# Mutations in a nanobody against a bacterial secreted protein

The target, a bacterial secreted protein: MSTRWRRIGASLAAVGAGLLTAAPGVAAAAPVQPFQIQPAPFGNPNGSFDVPPIRCGFDTGGKTGQVTVTGSRRDRWGCPPFATVQWVNLQTGATGAARLGPGLNGVPPAATLRTGRGQVALVLTTSGIVTPGFATVVVR

The starting nanobody (VHH), numbered sequentially along the chain: QLQLVESGGGLVQAGGSLRLSCTASGSSFLMGWFRQGPGKEREFVAYILVDTGGAYYADSVKGRFTISRDNAKNTLYLQMNSLKSEDTAVYYCAATYYDGTIRRVWGKGTRVTVSS

This is the structural model for those sequences.
């Protein structure tokens, strides 16, 4: 049985509220942080009429030494199925690559990277005429 | 392959300041500094995301060190203020770039010695 707990979801910061906080009954996934530079179809980060923008992100709230790459839009959508992410741990020199899932059966495309702890650089590529996405993140 | 050349190391008294430079021969998306003190493993100091200027620091240097970049000169800087003896290390410039594969390259390092 997984233990579920929920920070007050959304952008509630327990931030200075101080008055009343209830731990809601459902744990929310850690927020997906957007890539600092999104992959850009035809070099256009906001997409075009016929080509929607790509919105990838990363989540460090899972196990230590891991980061999950997935969509940064609602419910973790927005990152392309079968995209390739390459990574390097800038402290250890370790490298690796993974492919995001197919985005089927209501499961958004995602890949979990076992990078180890440290500052990690990510590059995400996908098929088509799409410039790469780039991110950096501290993996705890 | 991208080449990095550091300069600016030297001997400085505790409490003093020093500025390191690193000139890159080409483009990268992430540049930064690592250091290796005597008998220690190489550790992260600071990185900057080249396109946005977003800077990231190790906790041990926050508030004392500032990373910056001059895009016209393709040069990375590390301003080190309020230096302490534990900052004594060889400082390495590092860059991460993408040419079909994610790549990391290092400079040869510049030595910083902080005397009490």
């Amino acid at each position: 049985m997984s233990t579920r707990w929920r920070r007050i979801g959304a952008s509630l910061a327990a931030v200075g509220a101080g008055l009343l906080t209830a731990a809601p009954g459902v744990a929310a996934a850690a927020p997906v942080q957007p890539f600092q530079i999104q992959p850009a179809p035809f070099g256009n980060p906001n997409g075009s009429f016929d080509v929607p923008p790509i919105r990838c992100g990363f989540d460090t709230g899972g196990k230590t030494g891991q980061v999950t790459v997935t969509g940064s839009r609602r419910d973790r959508w927005g990152c392309p199925p079968f995209a390739t992410v390459q990574w390097v741990n800038l402290q250890t020199g370790a490298t690796g690559a993974a492919r995001l899932g197919p985005g089927l059966n209501g499961v958004p495309p995602a890949a979990t990277l076992r990078t180890g702890r440290g500052q990690v650089a990510l590059v995400l590529t996908t098929s088509g005429i799409v410039t790469p996405g780039f991110a950096t993140v501290v993996v705890r | 392959q991208l080449q990095l050349v550091e300069s600016g190391g030297g001997l400085v008294q505790a409490g003093g300041s020093l500025r390191l430079s690193c000139t890159a021969s080409g483009s990268s998306f992430l540049m930064g500094w690592f250091r290796q003190g005597p008998g220690k493993e190489r550790e992260f100091v600071a990185y900057i995301l080249v396109d946005t200027g977003g800077a990231y620091y190790a906790d041990s240097v926050k508030g004392r060190f500032t990373i910056s970049r001059d895009n016209a000169k393709n040069t990375l800087y590390l301003q080190m203020n309020s230096l302490k003896s534990e900052d004594t290390a060889v400082y390495y410039c590092a860059a991460t770039y993408y040419d079909g594969t994610i790549r990391r390259v290092w400079g040869k390092g510049t030595r910083v010695t902080v005397s009490s």

All structures and effects described here came from a structural model and are plausible predictions that have not been verified by experiment.

## Y98T

The binder's Tyr98 lay against the target's Val123, Thr125 and Pro132. Y98T was annotated as strongly reducing predicted affinity, so the starting design remained the baseline. The variant could not be placed reliably on the target. Threonine was probably too small to cover this largely nonpolar patch.

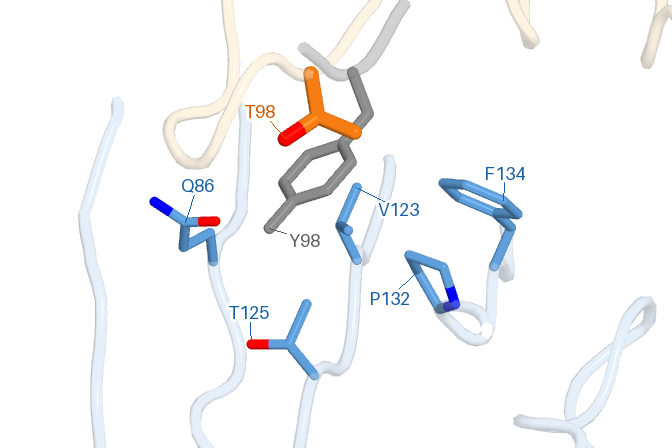
Y98T near target Val123, Thr125 and Pro132, with the old side chain in gray, the new one in orange and target residues in blue. In every panel, a dashed line is a polar contact in that particular model; the text goes by what most predictions agree on, which may be fewer bonds.

## Y56H, T96D and T101S

The binder's Tyr56 hydrogen-bonded to target Gln36 and rested on Thr136. Its Thr96 grazed target Val88, Leu90 and Ala121, and its Thr101 brushed target Gln86. For predicted binding, the combination was very harmful, and it was dropped. No dependable arrangement of the complex emerged. A charged aspartate beside nonpolar residues was a plausible cause, but the mutations were not tested separately.

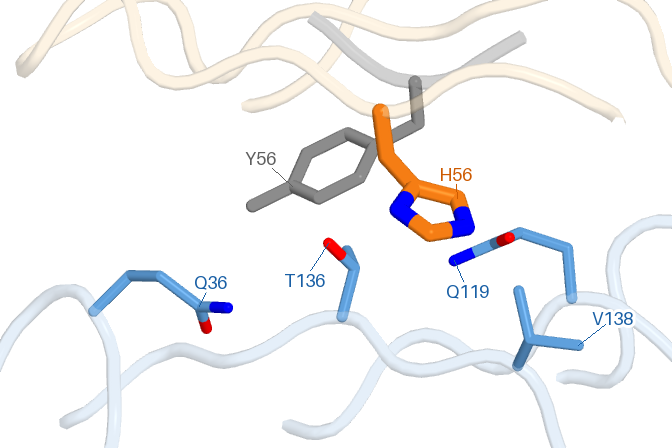
Y56H near target Gln36 and Thr136.

## Y98I

This variant put isoleucine in place of the binder's Tyr98, over target Val123, Thr125 and Pro132. Introduced into this binder, Y98I was a large setback for modelled binding and was not kept. Its position on the target was uncertain. Hydrophobicity alone apparently could not replace a broad, flat ring.

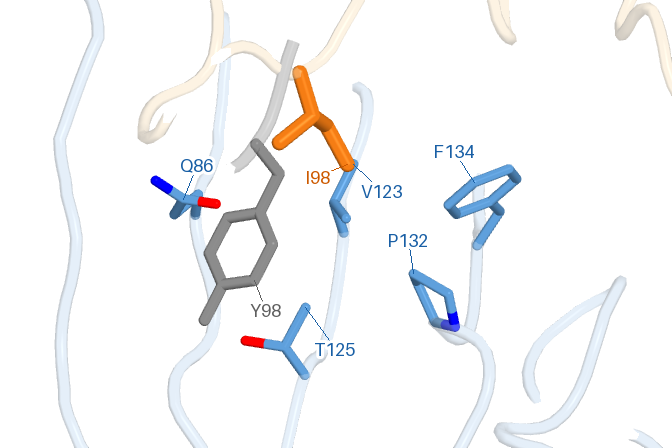
Y98I beside target Val123, Thr125 and Pro132.

## F29N

The binder's Phe29 contacted target Ala121, Val123 and Phe134. Upon F29N, the complex was predicted to form far less readily, and the baseline stood. The model gave no trustworthy placement. Short, polar asparagine probably offered too little reach and too little nonpolar surface for these strand residues.

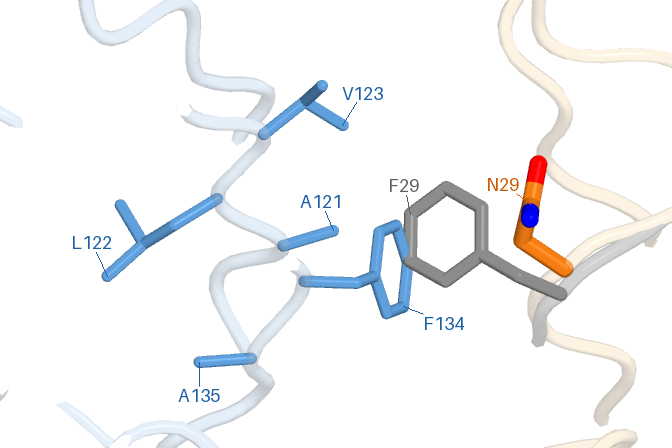
F29N near target Ala121, Val123 and Phe134.

## R104L

The binder's Arg104 leaned on Leu90, in a target loop, and hydrogen-bonded to its backbone. The predicted annotation for R104L was affinity-enhancing, and this variant became the baseline.

Leu104 gave up the hydrogen bond but touched target Val88 as well as Leu90. Binder Thr96 settled against target Ala121 and binder Ile102 reached target Leu122, while binder Phe44 left target Gln91. Matching a nonpolar side chain to a nonpolar surface seemed to be worth more than the lost bond.

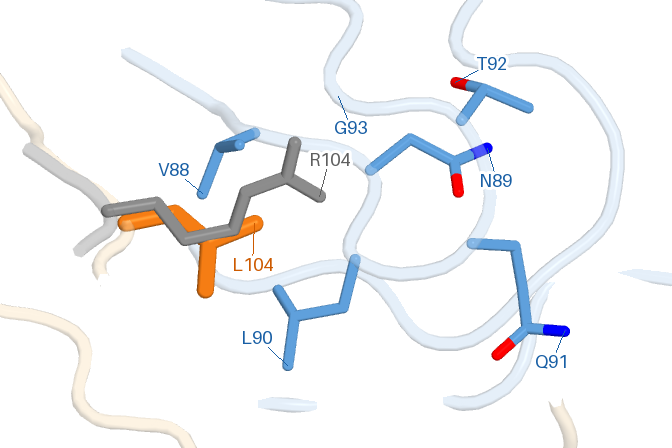
R104L beside target Val88 and Leu90.

## L49N

The binder's Leu49 rested against Gln36 in a target loop. For binding to the target, L49N was computed to be harmful, so leucine stayed.

Asn49 contacted target Ile37 instead. Binder Thr101 gained a hydrogen bond to target Gln86 as binder Gly100 lost its own, and binder Tyr47 and Thr96 parted from target Gln119 and Ala121, respectively. Leucine's nonpolar bulk may have helped to seat the wider interface.

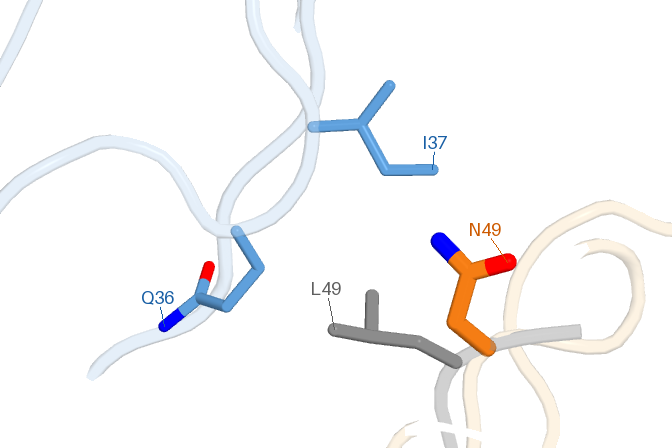
L49N near target Gln36 and Ile37.

## G100A

The binder's Gly100 made a backbone hydrogen bond to target Gln86. Introduced into the baseline, G100A was a setback for predicted binding and was discarded.

The bond survived, but binder Thr96 lost target Ala121 and binder Ile102 lost target Leu122. The contacts at position 100 did not explain the result. Glycine permits backbone shapes that alanine disfavors, so the binder's loop may have shifted.

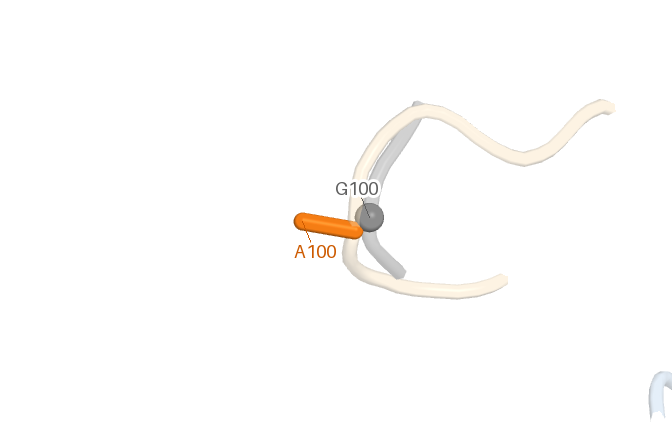
G100A, with no target residue near enough to be drawn.

## I102T

The binder's Ile102 hydrogen-bonded through its backbone to target Gln86 and nestled among the target's strand residues Gln86, Trp87, Val88, Ala121, Leu122 and Val123. With I102T, the complex was expected to form much less readily, and isoleucine was retained. The model found no convincing way to seat the variant. Threonine shares isoleucine's branching but is smaller and carries a hydroxyl, which probably suited this mostly hydrophobic site poorly.

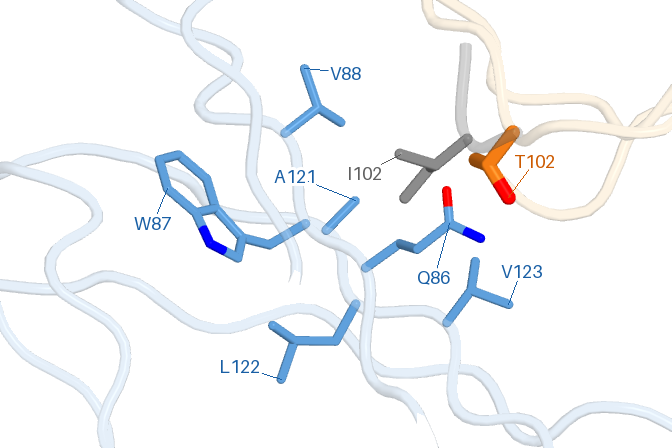
I102T overlaid on the baseline's pose, near target Gln86, Val88, Ala121 and Val123.

## Y98L

Here leucine replaced the binder's Tyr98, whose ring covered target Val123, Thr125 and Pro132. Y98L was annotated as affinity-reducing in the prediction and was not carried forward.

Leu98 only skimmed target Gln86, Val123 and Thr125, and binder Thr96 and Ile102 lost target Ala121 and Leu122, respectively. Once more, an aliphatic side chain seemed unable to fill the ring's place.

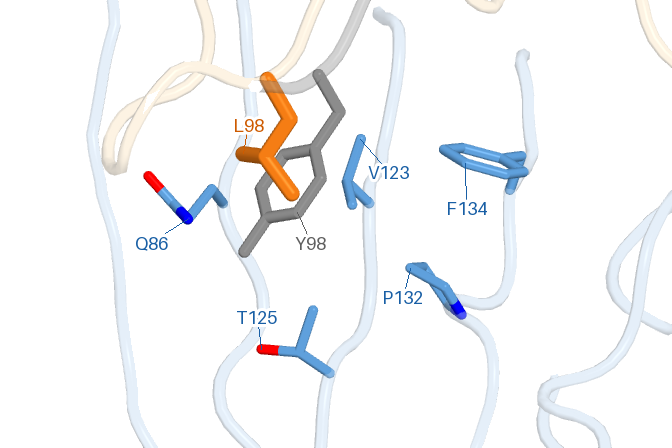
Y98L near target Gln86, Val123, Thr125 and Pro132.

## I102Q

This variant placed glutamine at binder position 102, where isoleucine spanned the target's Gln86 to Val88 and Ala121 to Val123. For modelled binding, I102Q was very harmful, leaving the baseline unchanged. The complex was too uncertain for its contacts to be read. Since a short and a long polar residue both fared badly, the site probably needed hydrophobic packing.

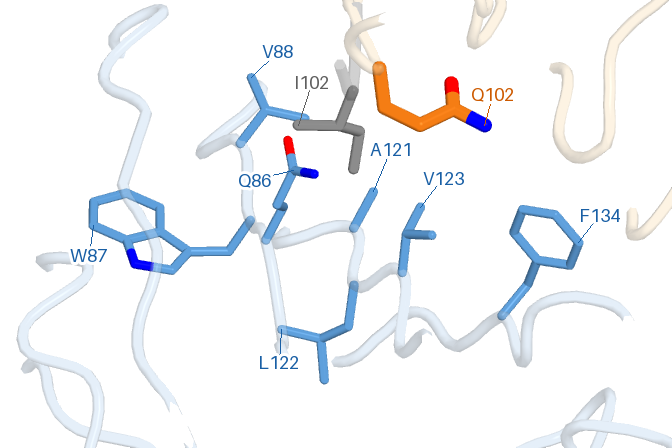
I102Q overlaid on the baseline's pose, near target Trp87, Val88, Leu122 and Val123.

## Y47F

The binder's Tyr47 lay against target Gln119. Introduced into this binder, Y47F was an improvement for predicted binding, and it joined R104L in the baseline.

Phe47 contacted target Leu90 instead, and binder Thr96 also gained a contact with that leucine. The tyrosine hydroxyl had made no hydrogen bond to the target in this setting, so removing it may have let the ring favor a nonpolar neighbor at little cost.

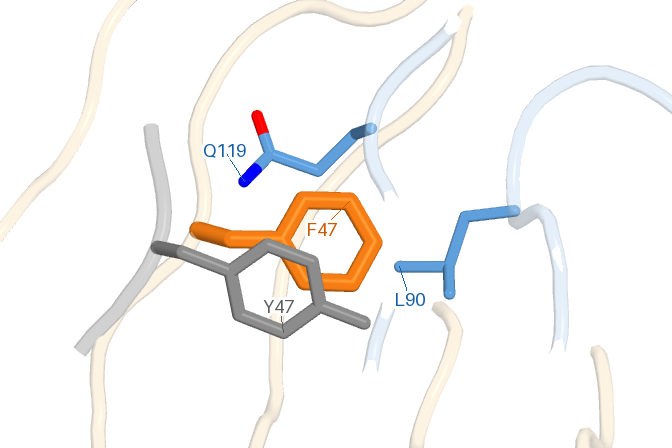
Y47F near target Leu90 and Gln119.

## F29K, F47Y and T96V

The binder's Phe29 touched target Ala121, Val123 and Phe134, while its Phe47 and Thr96 both met target Leu90. Upon these mutations, the complex was predicted to form far more readily. The new baseline carried F29K, T96V and R104L, with tyrosine restored at position 47.

Lys29 kept only target Phe134, while Val96 sat against target Val88, Ala121 and Phe134. Tyr47 now hydrogen-bonded to target Gln119 and Thr136. Binder Leu30 moved from target Thr136 to Phe134, and binder Thr52 reached target Ile37. Binder Tyr56 left target Thr136, and a backbone hydrogen bond from binder Arg42 to target Gln91 disappeared.

Valine may have taken over nonpolar surface vacated by Phe29, in an arrangement that gave the tyrosine hydroxyl partners. No single mutation could be credited, however.

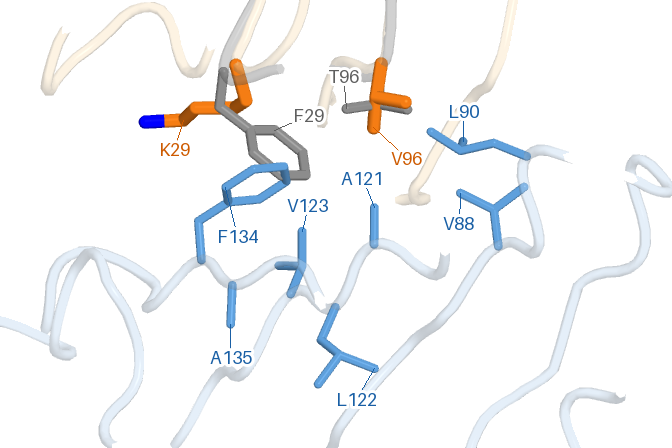
T96V and F29K near target Val88, Ala121 and Phe134.

## L49R

The binder's Leu49 now touched target Gln36 and Phe134. The computed annotation for L49R was strongly affinity-reducing, and the variant was set aside.

Arg49 kept those contacts and hydrogen-bonded to target Gln36 and Thr136. Binder Phe44 replaced binder Phe34 against target Gln91, while binder Leu30 and Thr52 lost target Phe134 and Ile37, respectively. The new bonds probably did not repay the disturbed packing and the cost of drawing a charge out of water.

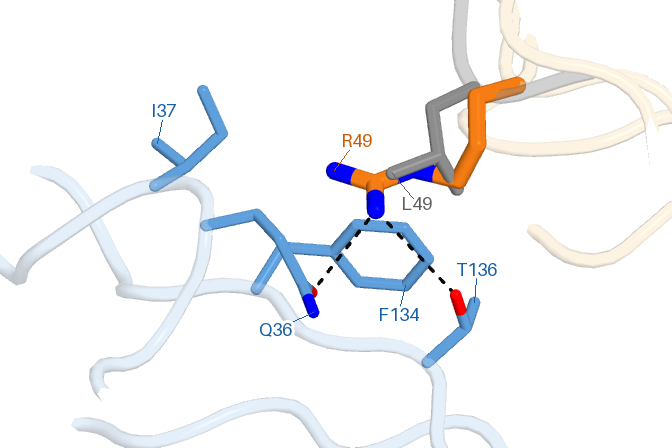
L49R beside target Gln36, Phe134 and Thr136.

## K29V

The binder's Lys29 lay against target Phe134. For binding to the target, K29V was predicted to be harmful, so lysine remained.

Val29 still touched target Phe134, but binder Val96 no longer did. Lysine has a long hydrocarbon stem, and its reach, which both valine and asparagine lack, may have mattered here.

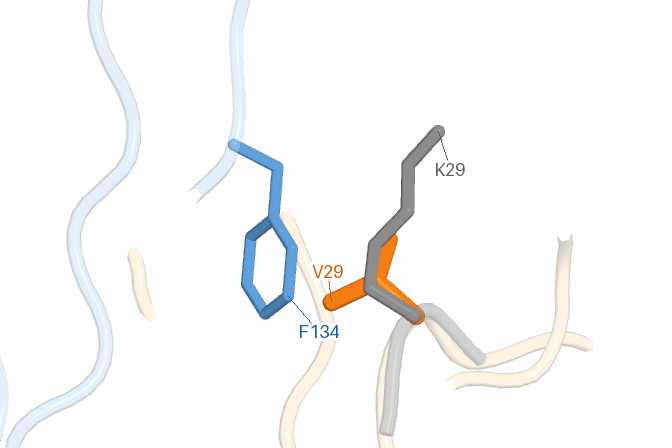
K29V beside target Phe134.

## L49F, A55T and Y98L

The binder's Leu49 met target Gln36 and Phe134, its Ala55 had no lasting target contact, and its Tyr98 covered target Val123, Thr125 and Pro132. Introduced together, the mutations were a major setback for expected binding, and none was kept.

Phe49 added target Ile37 and Ala135, Thr55 stayed unengaged, and Leu98 lost target Thr125. Binder Leu30 came away from target Leu90 and Phe134, and binder Asp51 from target Ile37. Y98L had been unfavorable alone and probably contributed, while the bulkier Phe49 may have crowded its neighbors.

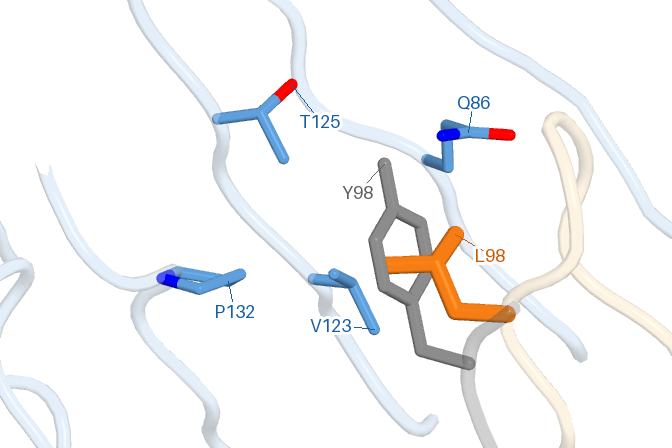
Y98L beside target Val123, Thr125 and Pro132.

## Y98F

This mutation removed the hydroxyl from the binder's Tyr98, which sat on target Val123, Thr125 and Pro132. Upon Y98F, the modelled complex formed about as readily, and the baseline kept tyrosine.

Phe98 held the same contacts, although binder Phe34 lost target Gln91. Set beside the threonine, isoleucine and leucine variants, this suggested that the ring mattered and the hydroxyl was dispensable.

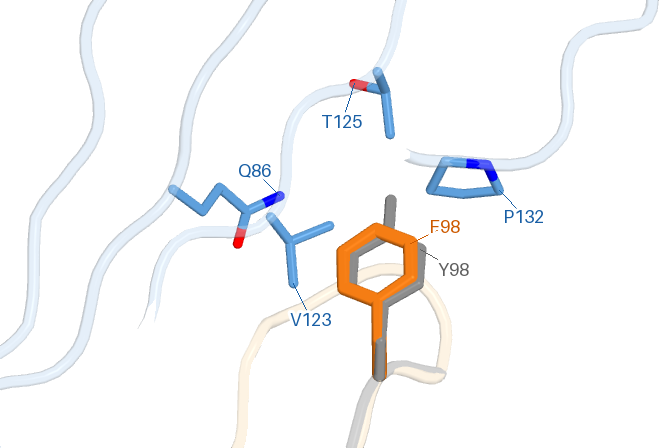
Y98F near target Val123, Thr125 and Pro132.

## L30W, V96Y and T101I

The binder's Leu30 contacted target Leu90 and Phe134, its Val96 met target Val88, Ala121 and Phe134, and its Thr101 lightly touched target Gln86. The set was annotated as sharply lowering predicted affinity and was not adopted. No reliable binding geometry was found. Large rings at positions 30 and 96 may have overfilled the interface, though the individual effects could not be separated.

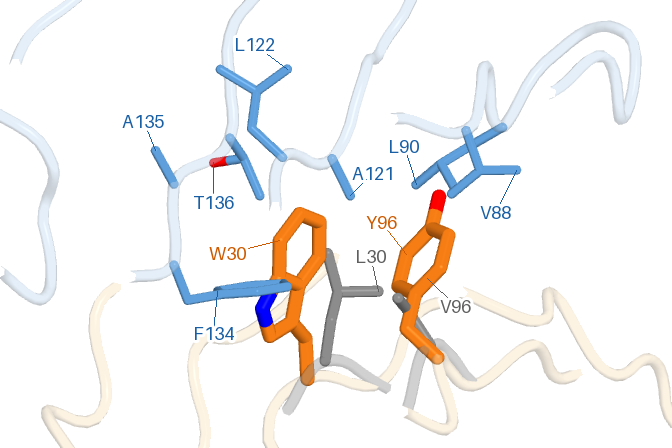
V96Y and L30W overlaid on the baseline's pose, near target Val88, Leu90, Ala121 and Phe134.

## The best design and what the predictions favored

The top-ranked variant carried F29K, T96V and R104L: QLQLVESGGGLVQAGGSLRLSCTASGSSKLMGWFRQGPGKEREFVAYILVDTGGAYYADSVKGRFTISRDNAKNTLYLQMNSLKSEDTAVYYCAAVYYDGTIRLVWGKGTRVTVSS

Its predicted binding was far better than that of the starting design, and its interface was modelled with confidence.

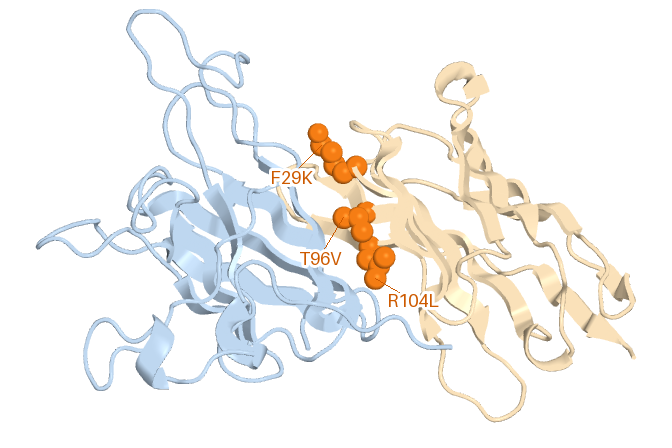
The whole final complex, with the target in pale blue, the binder in pale orange and the side chains that differ from the start as orange spheres.

The predictions favored a binder that covered the target's nonpolar strand surface with closely fitting side chains. That meant an aromatic ring at binder position 98 over target Val123, Thr125 and Pro132, isoleucine at 102 among target Val88, Ala121 and Val123, and leucine at 104 against target Val88 and Leu90. Glycine was preferred at 100, where its backbone, like that of Ile102, bonded to target Gln86. Leucine was preferred at 49, beside target Gln36 and Phe134.

Binder Lys29, Val96 and Tyr47 were favored as a set, supplying a long side chain at target Phe134, a compact nonpolar one at target Ala121, and hydrogen bonds to target Gln119 and Thr136. Where those bonds were absent, phenylalanine did better at 47.

The predictions argued against non-aromatic residues at 98, polar ones at 102, polar or charged ones at 49 and short ones at 29. More tentatively, since the evidence came from combined mutations, they disfavored a charge at 96 and large rings at 30 and 96.